Student: The target is a 4a-hydroxytetrahydrobiopterin dehydratase from unclassified Nitrosomonadales.

Target sequence: MKLNDKDINSALLDLDGWVIDGSRIKKIIPMYNWKGVMMLANAIGHIAERAWHHPDILLSFSSITVFLSTHDVGGISQKDIALAKKIDDLINWDPSKDDGSLEGNPLGSEHRYIAK

Starting minibinder: SYYYQYLYIMLLLNAWLLVPDAQPPEDFEVKIDIDGGKLSDEEKEKQMKKAEEAFEAFVEKYILN

Structure prediction before any mutation:
């Protein structure tokens, strides 16, 4: 079911950096290097397949832009919001801040992927 | 075909990972319509050609030289 603007704006408050872009929502994810861009693109592709709901993506040398919409309703649906949340969970997971079992990427920009 | 543009572009672009420090040009970008329904056939071909040209440049710069 297509969401109205009020419901979309309310849903965006619970997401990290997603904005309305016409009949879509979009997130721009800056990356430090090409390895990061490709690794994240592959991970997003995996998540989309499991969800059976697929974004469009724009791959640049140092960023990924993710676009979400629901074609059969001609706009934004709860499917788009749900997938955006999963993508945020992937991106915002910091392995070094869980319980200390994982160290995360080594110090230095060549091993960091997602830029802030 | 189903997922063809997505898989074809990803195949060509993942090849860049064969050289650890290789990066595409700063103006490189490519659009991928994963579900295949939003881009025209002409636009899909244009994006696939961008990936092909980038891959050819990668081979020339990093593999053959």
């Amino acid at each position: 079911m297509k969401l109205n603007d009020k419901d979309i704006n309310s849903a965006l408050l619970d997401l990290d950096g997603w904005v309305i872009d016409g009949s879509r929502i979009k997130k721009i994810i800056p990356m430090y290097n090409w390895k990061g861009v490709m690794m994240l693109a592959n991970a997003i592709g995996h998540i989309a397949e499991r969800a059976w709901h697929h974004p469009d993506i724009l791959l640049s040398f140092s960023s990924i832009t993710v676009f979400l919409s629901t074609h059969d309703v001609g706009g934004i649906s709860q499917k788009d919001i749900a997938l955006a949340k999963k993508i945020d969970d992937l991106i915002n997971w910091d392995p070094s801040k869980d319980d200390g079992s994982l160290e995360g990427n080594p110090l230095g920009s060549e091993h960091r992927y997602i830029a802030k | 075909s189903y997922y063809y543009q997505y898989l074809y572009i990803m195949l060509l672009l993942n090849a860049w990972l064969l050289v650890p420090d290789a990066q595409p040009p700063e103006d490189f970008e490519v659009k991928i319509d994963i579900d295949g329904g939003k881009l025209s056939d002409e636009e899909k071909e244009k994006q696939m050609k961008k990936a092909e040209e980038a891959f050819e440049a990668f081979v020339e710069k990093y593999i053959l030289n």

Tutor: All structures and outcomes here come from comparing computed models, not from measurements.

Student: Suppose someone swaps D to H at position 33 of the binder. Is that a predicted upgrade for binding?

Tutor: No, more of a wash, so the starting design remains the current lead. H33 replaces a like-charge pairing with target D56 by a hydrogen bond. But binder Y3 loses hydrogen bonds to target E49 and H54, perhaps cancelling the benefit.

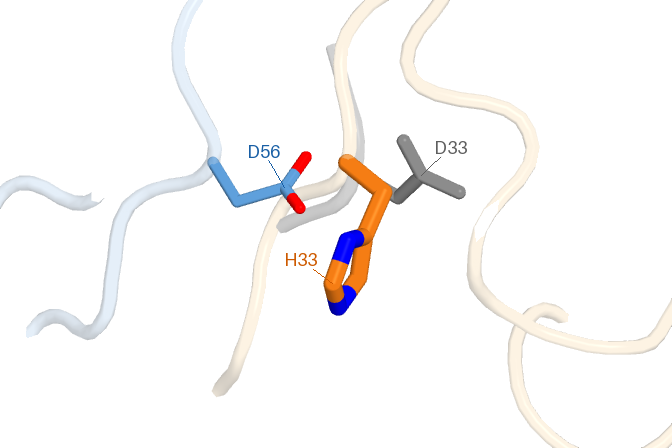
D to H at position 33 beside target D56, with the old side chain gray, the new one orange and target residues blue. Here and below, any dashes link polar atoms that lie close in one sampled model; the text goes by what most predictions agree on, which may be fewer bonds.

Student: Does E to P at position 29 make the binder stickier in the model?

Tutor: No, less sticky. E29, in the binder's strand, rests against target L58 and S60, which proline only grazes. Proline also tends to distort strands, which may contribute.

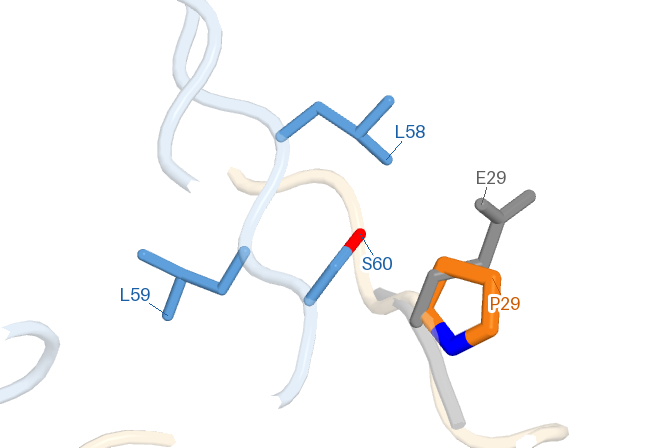
E to P at position 29, with target L58, L59 and S60.

Student: Does M to L at position 10 weaken or strengthen predicted binding?

Tutor: It weakens it. From the binder's first helix, M10 nestles against target M38, A41 and N42. Shorter, branched leucine hardly reaches them, so methionine's length and flexibility probably matter.

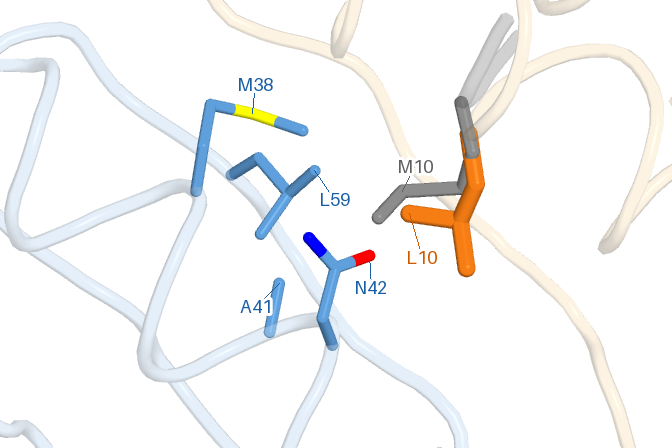
M to L at position 10, with target M38, A41, N42 and L59.

Student: Would L to F at position 17 be an upgrade for predicted binding?

Tutor: Yes, an upgrade, and it becomes the current lead. Leucine on that same helix contacts target K35 and M38, and phenylalanine adds M39. The broader ring likely covers more of this methionine-rich surface.

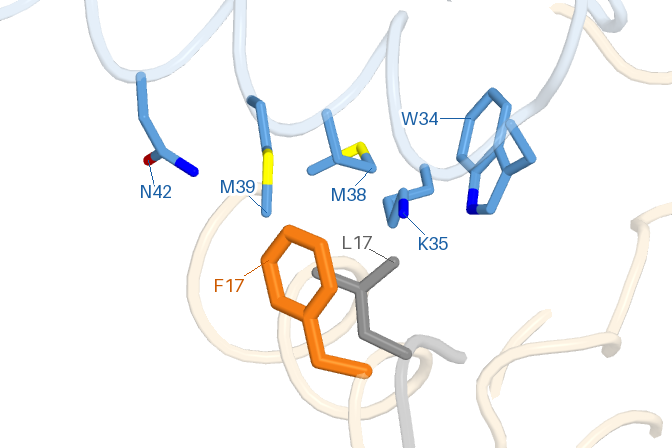
L to F at position 17, with target K35, M38, M39 and their neighbors.

Student: Is I to M at position 34 expected to make it stickier?

Tutor: No, about equally sticky, so the lead keeps isoleucine. In this binder loop, methionine retains contact with target H54 and P55 and adds I57, while binder D35 slips off H54, possibly an even trade.

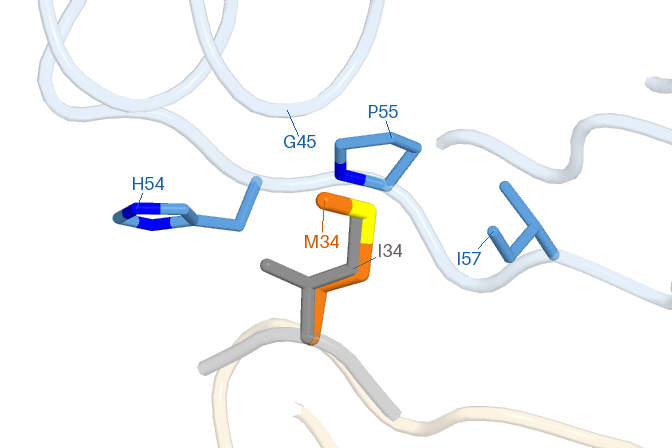
I to M at position 34, with target G45, H54, P55 and I57.

Student: Does Y to I at position 6 weaken or strengthen modelled binding?

Tutor: It weakens it sharply, leaving no reliable bound arrangement. Y6, in the binder's first helix, only brushes target G45, so its contacts don't explain the loss.

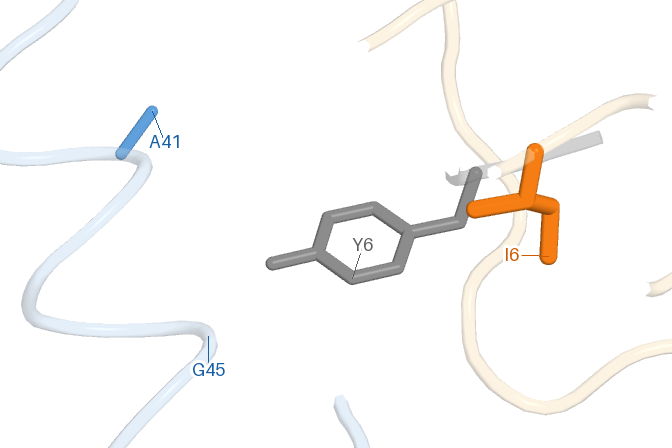
Y to I at position 6, with target A41 and G45.

Student: Suppose we take I to N at position 32. Is that a predicted upgrade?

Tutor: No, a large downgrade, and the model cannot place the binder convincingly. I32 pairs its backbone with target I57 and lays its side chain against I57 and L59. Polar asparagine probably suits that greasy patch poorly.

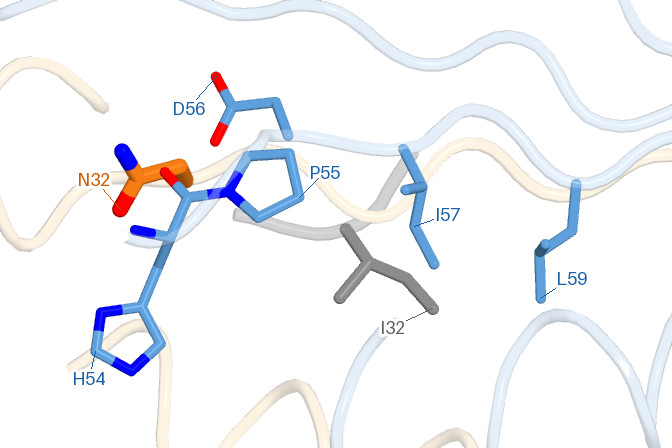
I to N at position 32, with the variant laid onto the earlier design's pose near target I57 and L59.

Student: Does K to F at position 31 make the modelled binder stickier?

Tutor: Yes, stickier, and this variant is now the current lead. Lysine in the binder's strand scarcely meets target I57 and L58, whereas phenylalanine lies against both, plus D56 and F67. A hydrophobic side chain seems to make better use of this surface.

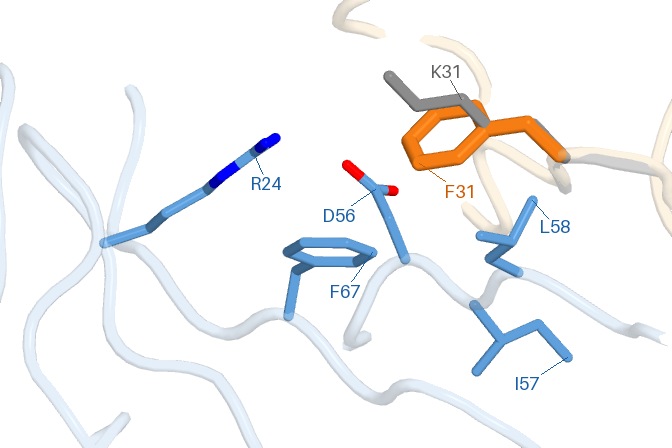
K to F at position 31, with target D56, I57, L58 and F67.

Student: Do Q to E at position 23 and I to M at position 34 together weaken or strengthen predicted binding?

Tutor: They strengthen it, and both enter the current lead. Binder loop residue 23 touches target F61 either way. M34 keeps isoleucine's contacts with target H54, P55 and I57 but lacks its backbone hydrogen bond to D56. That doesn't explain the gain, and neither swap can take the credit alone.

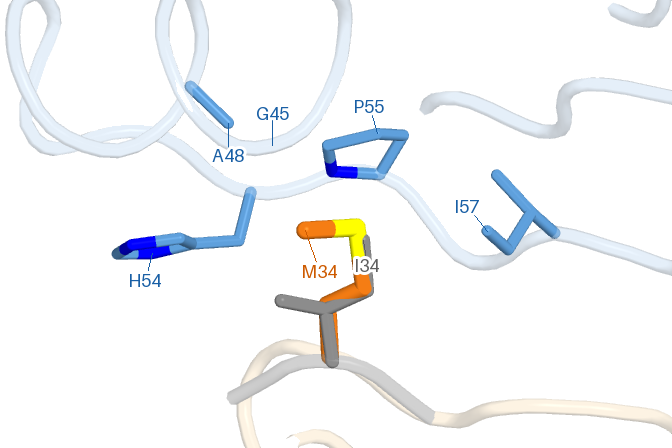
I to M at position 34, with target H54, P55, I57 and their neighbors.

Student: Would F to L at position 31 with K to N at position 38 be an upgrade in the model?

Tutor: No, more of a wash, so neither is kept. L31 holds target L58 but loses D56 and F67. In the binder's loop, N38 replaces lysine's salt bridge to target D56 with a hydrogen bond, and binder D33 settles against D56. The swaps' separate effects are unknown.

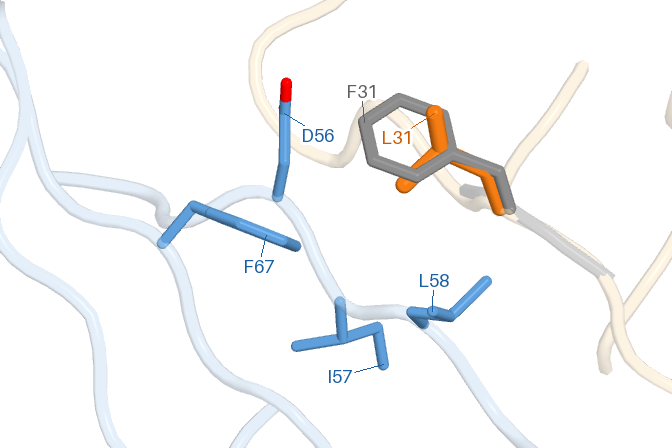
F to L at position 31, with target D56, I57, L58 and F67.

Student: Is I to T at position 32 predicted to make it stickier?

Tutor: No, less sticky. Threonine preserves the backbone pairing with target I57 and adds a hydrogen bond to that backbone, but loses the side-chain packing on I57 and L59. As with asparagine, polarity seems a poor substitute for hydrophobic bulk.

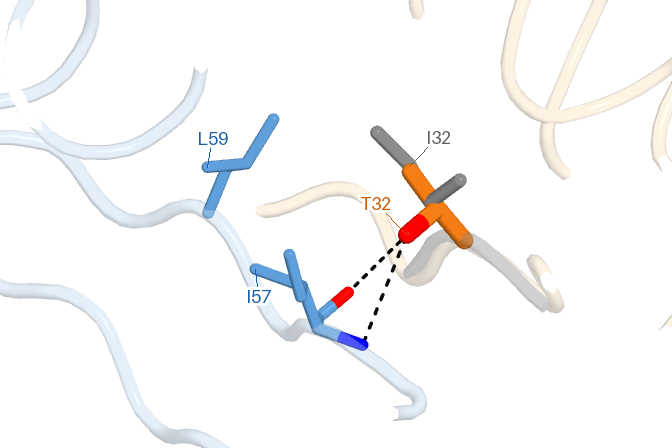
I to T at position 32, with target I57 and L59.

Student: Does D to K at position 33 weaken or strengthen computed binding?

Tutor: It weakens it greatly, even though K33 turns a like-charge pairing with target D56 into a salt bridge. Binder K38 loses its own bridge and all contact with D56, while binder M34 gains contacts with target I44, G45 and P55. The loop may be rearranging unfavorably.

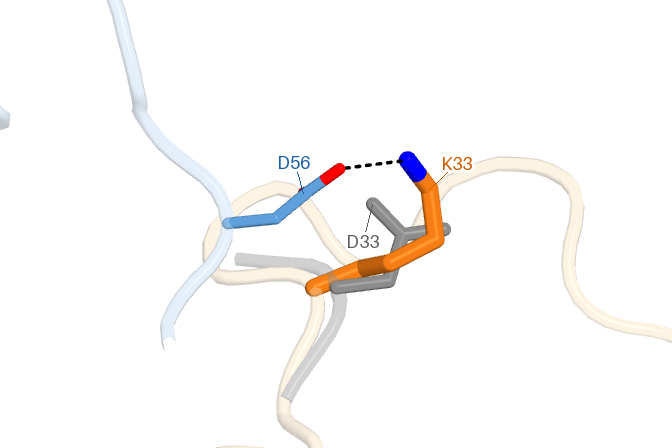
D to K at position 33, with target D56.

Student: Suppose someone swaps V to K at position 30. Would predicted binding get an upgrade?

Tutor: No, a severe downgrade, with no dependable binding pose. V30, in the binder's strand, meets target L59 through both backbone hydrogen bonding and side-chain contact. Lysine likely forces a charge into a hydrophobic spot.

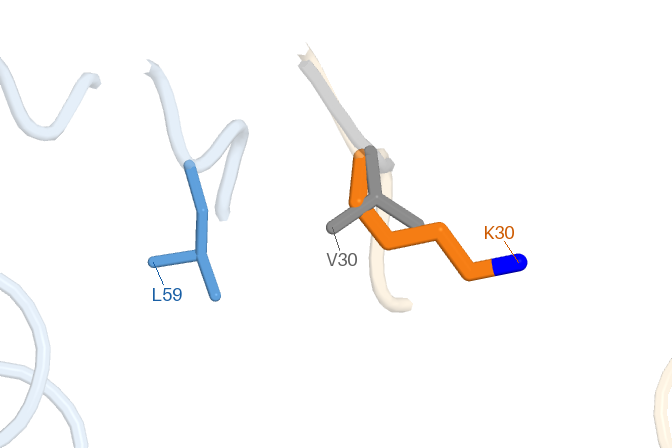
V to K at position 30, with target L59.

Student: On the current lead, does D to H at position 33 make the modelled binder stickier?

Tutor: No, far less sticky, although it is neutral in the starting design. H33 again hydrogen-bonds to target D56. But as with K33, binder K38 leaves D56 and binder M34 pairs with target P55's backbone. The starting design has no K38 salt bridge to lose, yet the N38 variant copes without one, so the broader loop shift may be what matters.

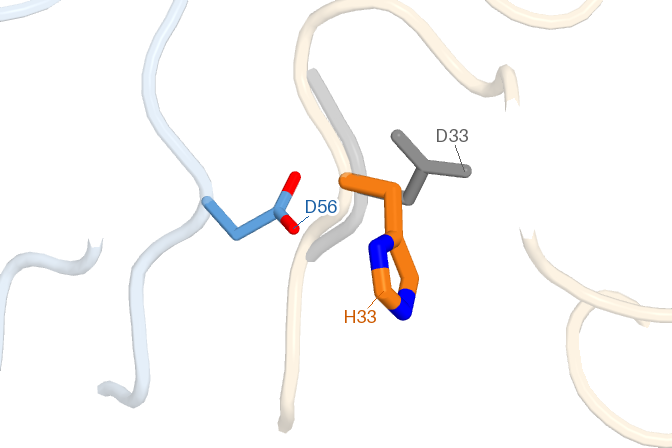
D to H at position 33, with target D56.

Student: Does E to N at position 23 weaken or strengthen expected binding?

Tutor: Neither; it's steady, and E23 stays. Both residues lean on target F61, suggesting that a negative charge isn't essential here.

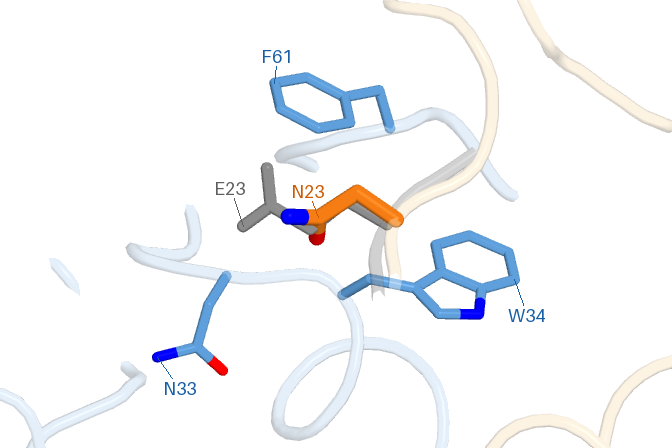
E to N at position 23, with target N33, W34 and F61.

Student: Would P to Y at position 24 be a predicted upgrade?

Tutor: No, a steep downgrade. Tyrosine contacts target W34 and F61 just as proline does, but binder E23 loses F61. Proline's compact, rigid ring may hold this binder loop in shape.

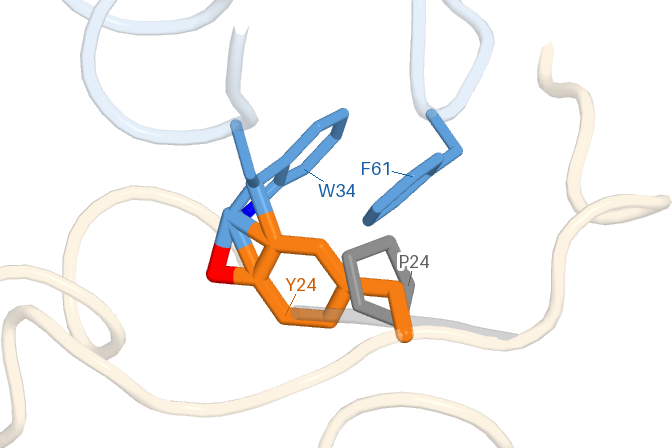
P to Y at position 24, with target W34 and F61.

Student: Does P to Y at position 20 make it stickier in the model?

Tutor: No, much less sticky. This loop proline only skims target K35, and tyrosine finds no lasting partner. Binder Y3 also loses its hydrogen bond to target E49. Such small contact changes hardly explain the drop, so loop shape may again be involved.

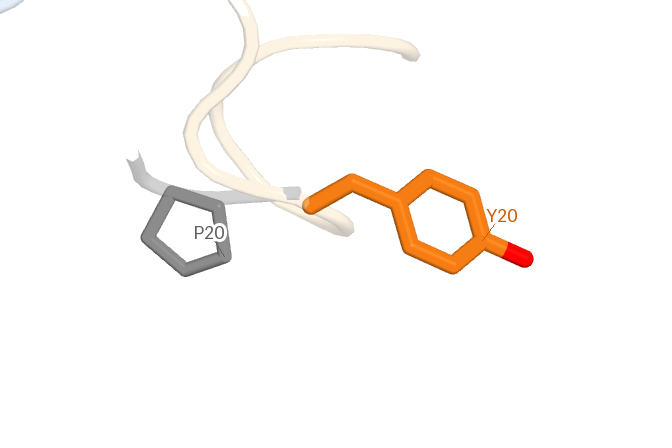
P to Y at position 20, with the old binder laid onto the new pose and no target residue close enough to draw.

Student: Does G to K at position 37 weaken or strengthen predicted binding?

Tutor: It strengthens it, making this variant the current lead. The loop glycine has no stable target contact, and lysine merely brushes target H71. Binder M34 gains contact with target G45, so the benefit may be indirect.

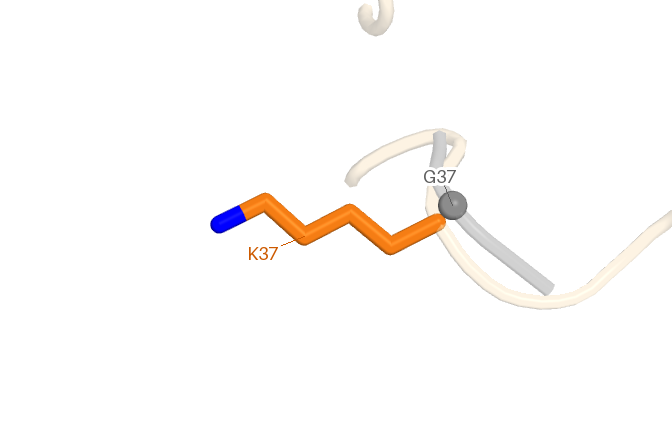
G to K at position 37, with no target residue close enough to draw.

Student: Which design comes out best overall?

Tutor: That one, which is predicted to bind far better than the start. It carries L to F at position 17, Q to E at position 23, K to F at position 31, I to M at position 34 and G to K at position 37.

Final sequence: SYYYQYLYIMLLLNAWFLVPDAEPPEDFEVFIDMDGKKLSDEEKEKQMKKAEEAFEAFVEKYILN

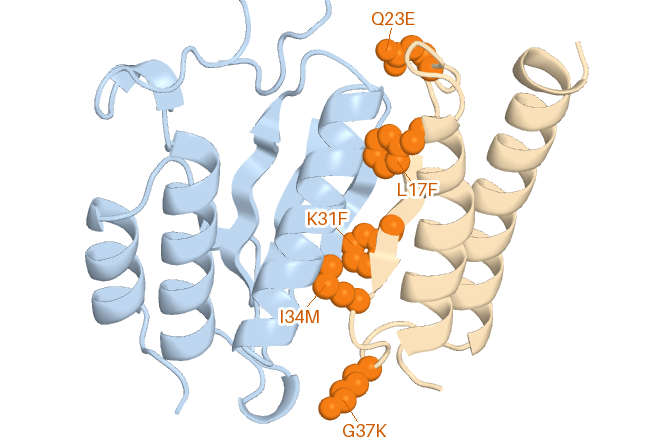
The whole final complex, with the target pale blue, the binder pale orange and side chains that differ from the start as orange spheres.

Student: So what does this target want from a binder?

Tutor: The predictions favor a binder strand paired with target I57 and L59, with hydrophobic side chains at binder positions 30 and 32. Phenylalanine at 31 covers target L58 and F67, though leucine is tolerated alongside N38. On the binder's helix, they favor long, flexible M10 and aromatic F17 against the target surface around M38.

In the binder's loops, they favor P24 against target W34 and F61, K37 over glycine, and D33 with residue 38 touching target D56. Position 23 accepts either E or N.

They disfavor polar or charged replacements at 30 and 32, proline at 29, isoleucine for Y6, and tyrosine for either P20 or P24. They also count against a new partner for target D56 at position 33 when it displaces binder K38.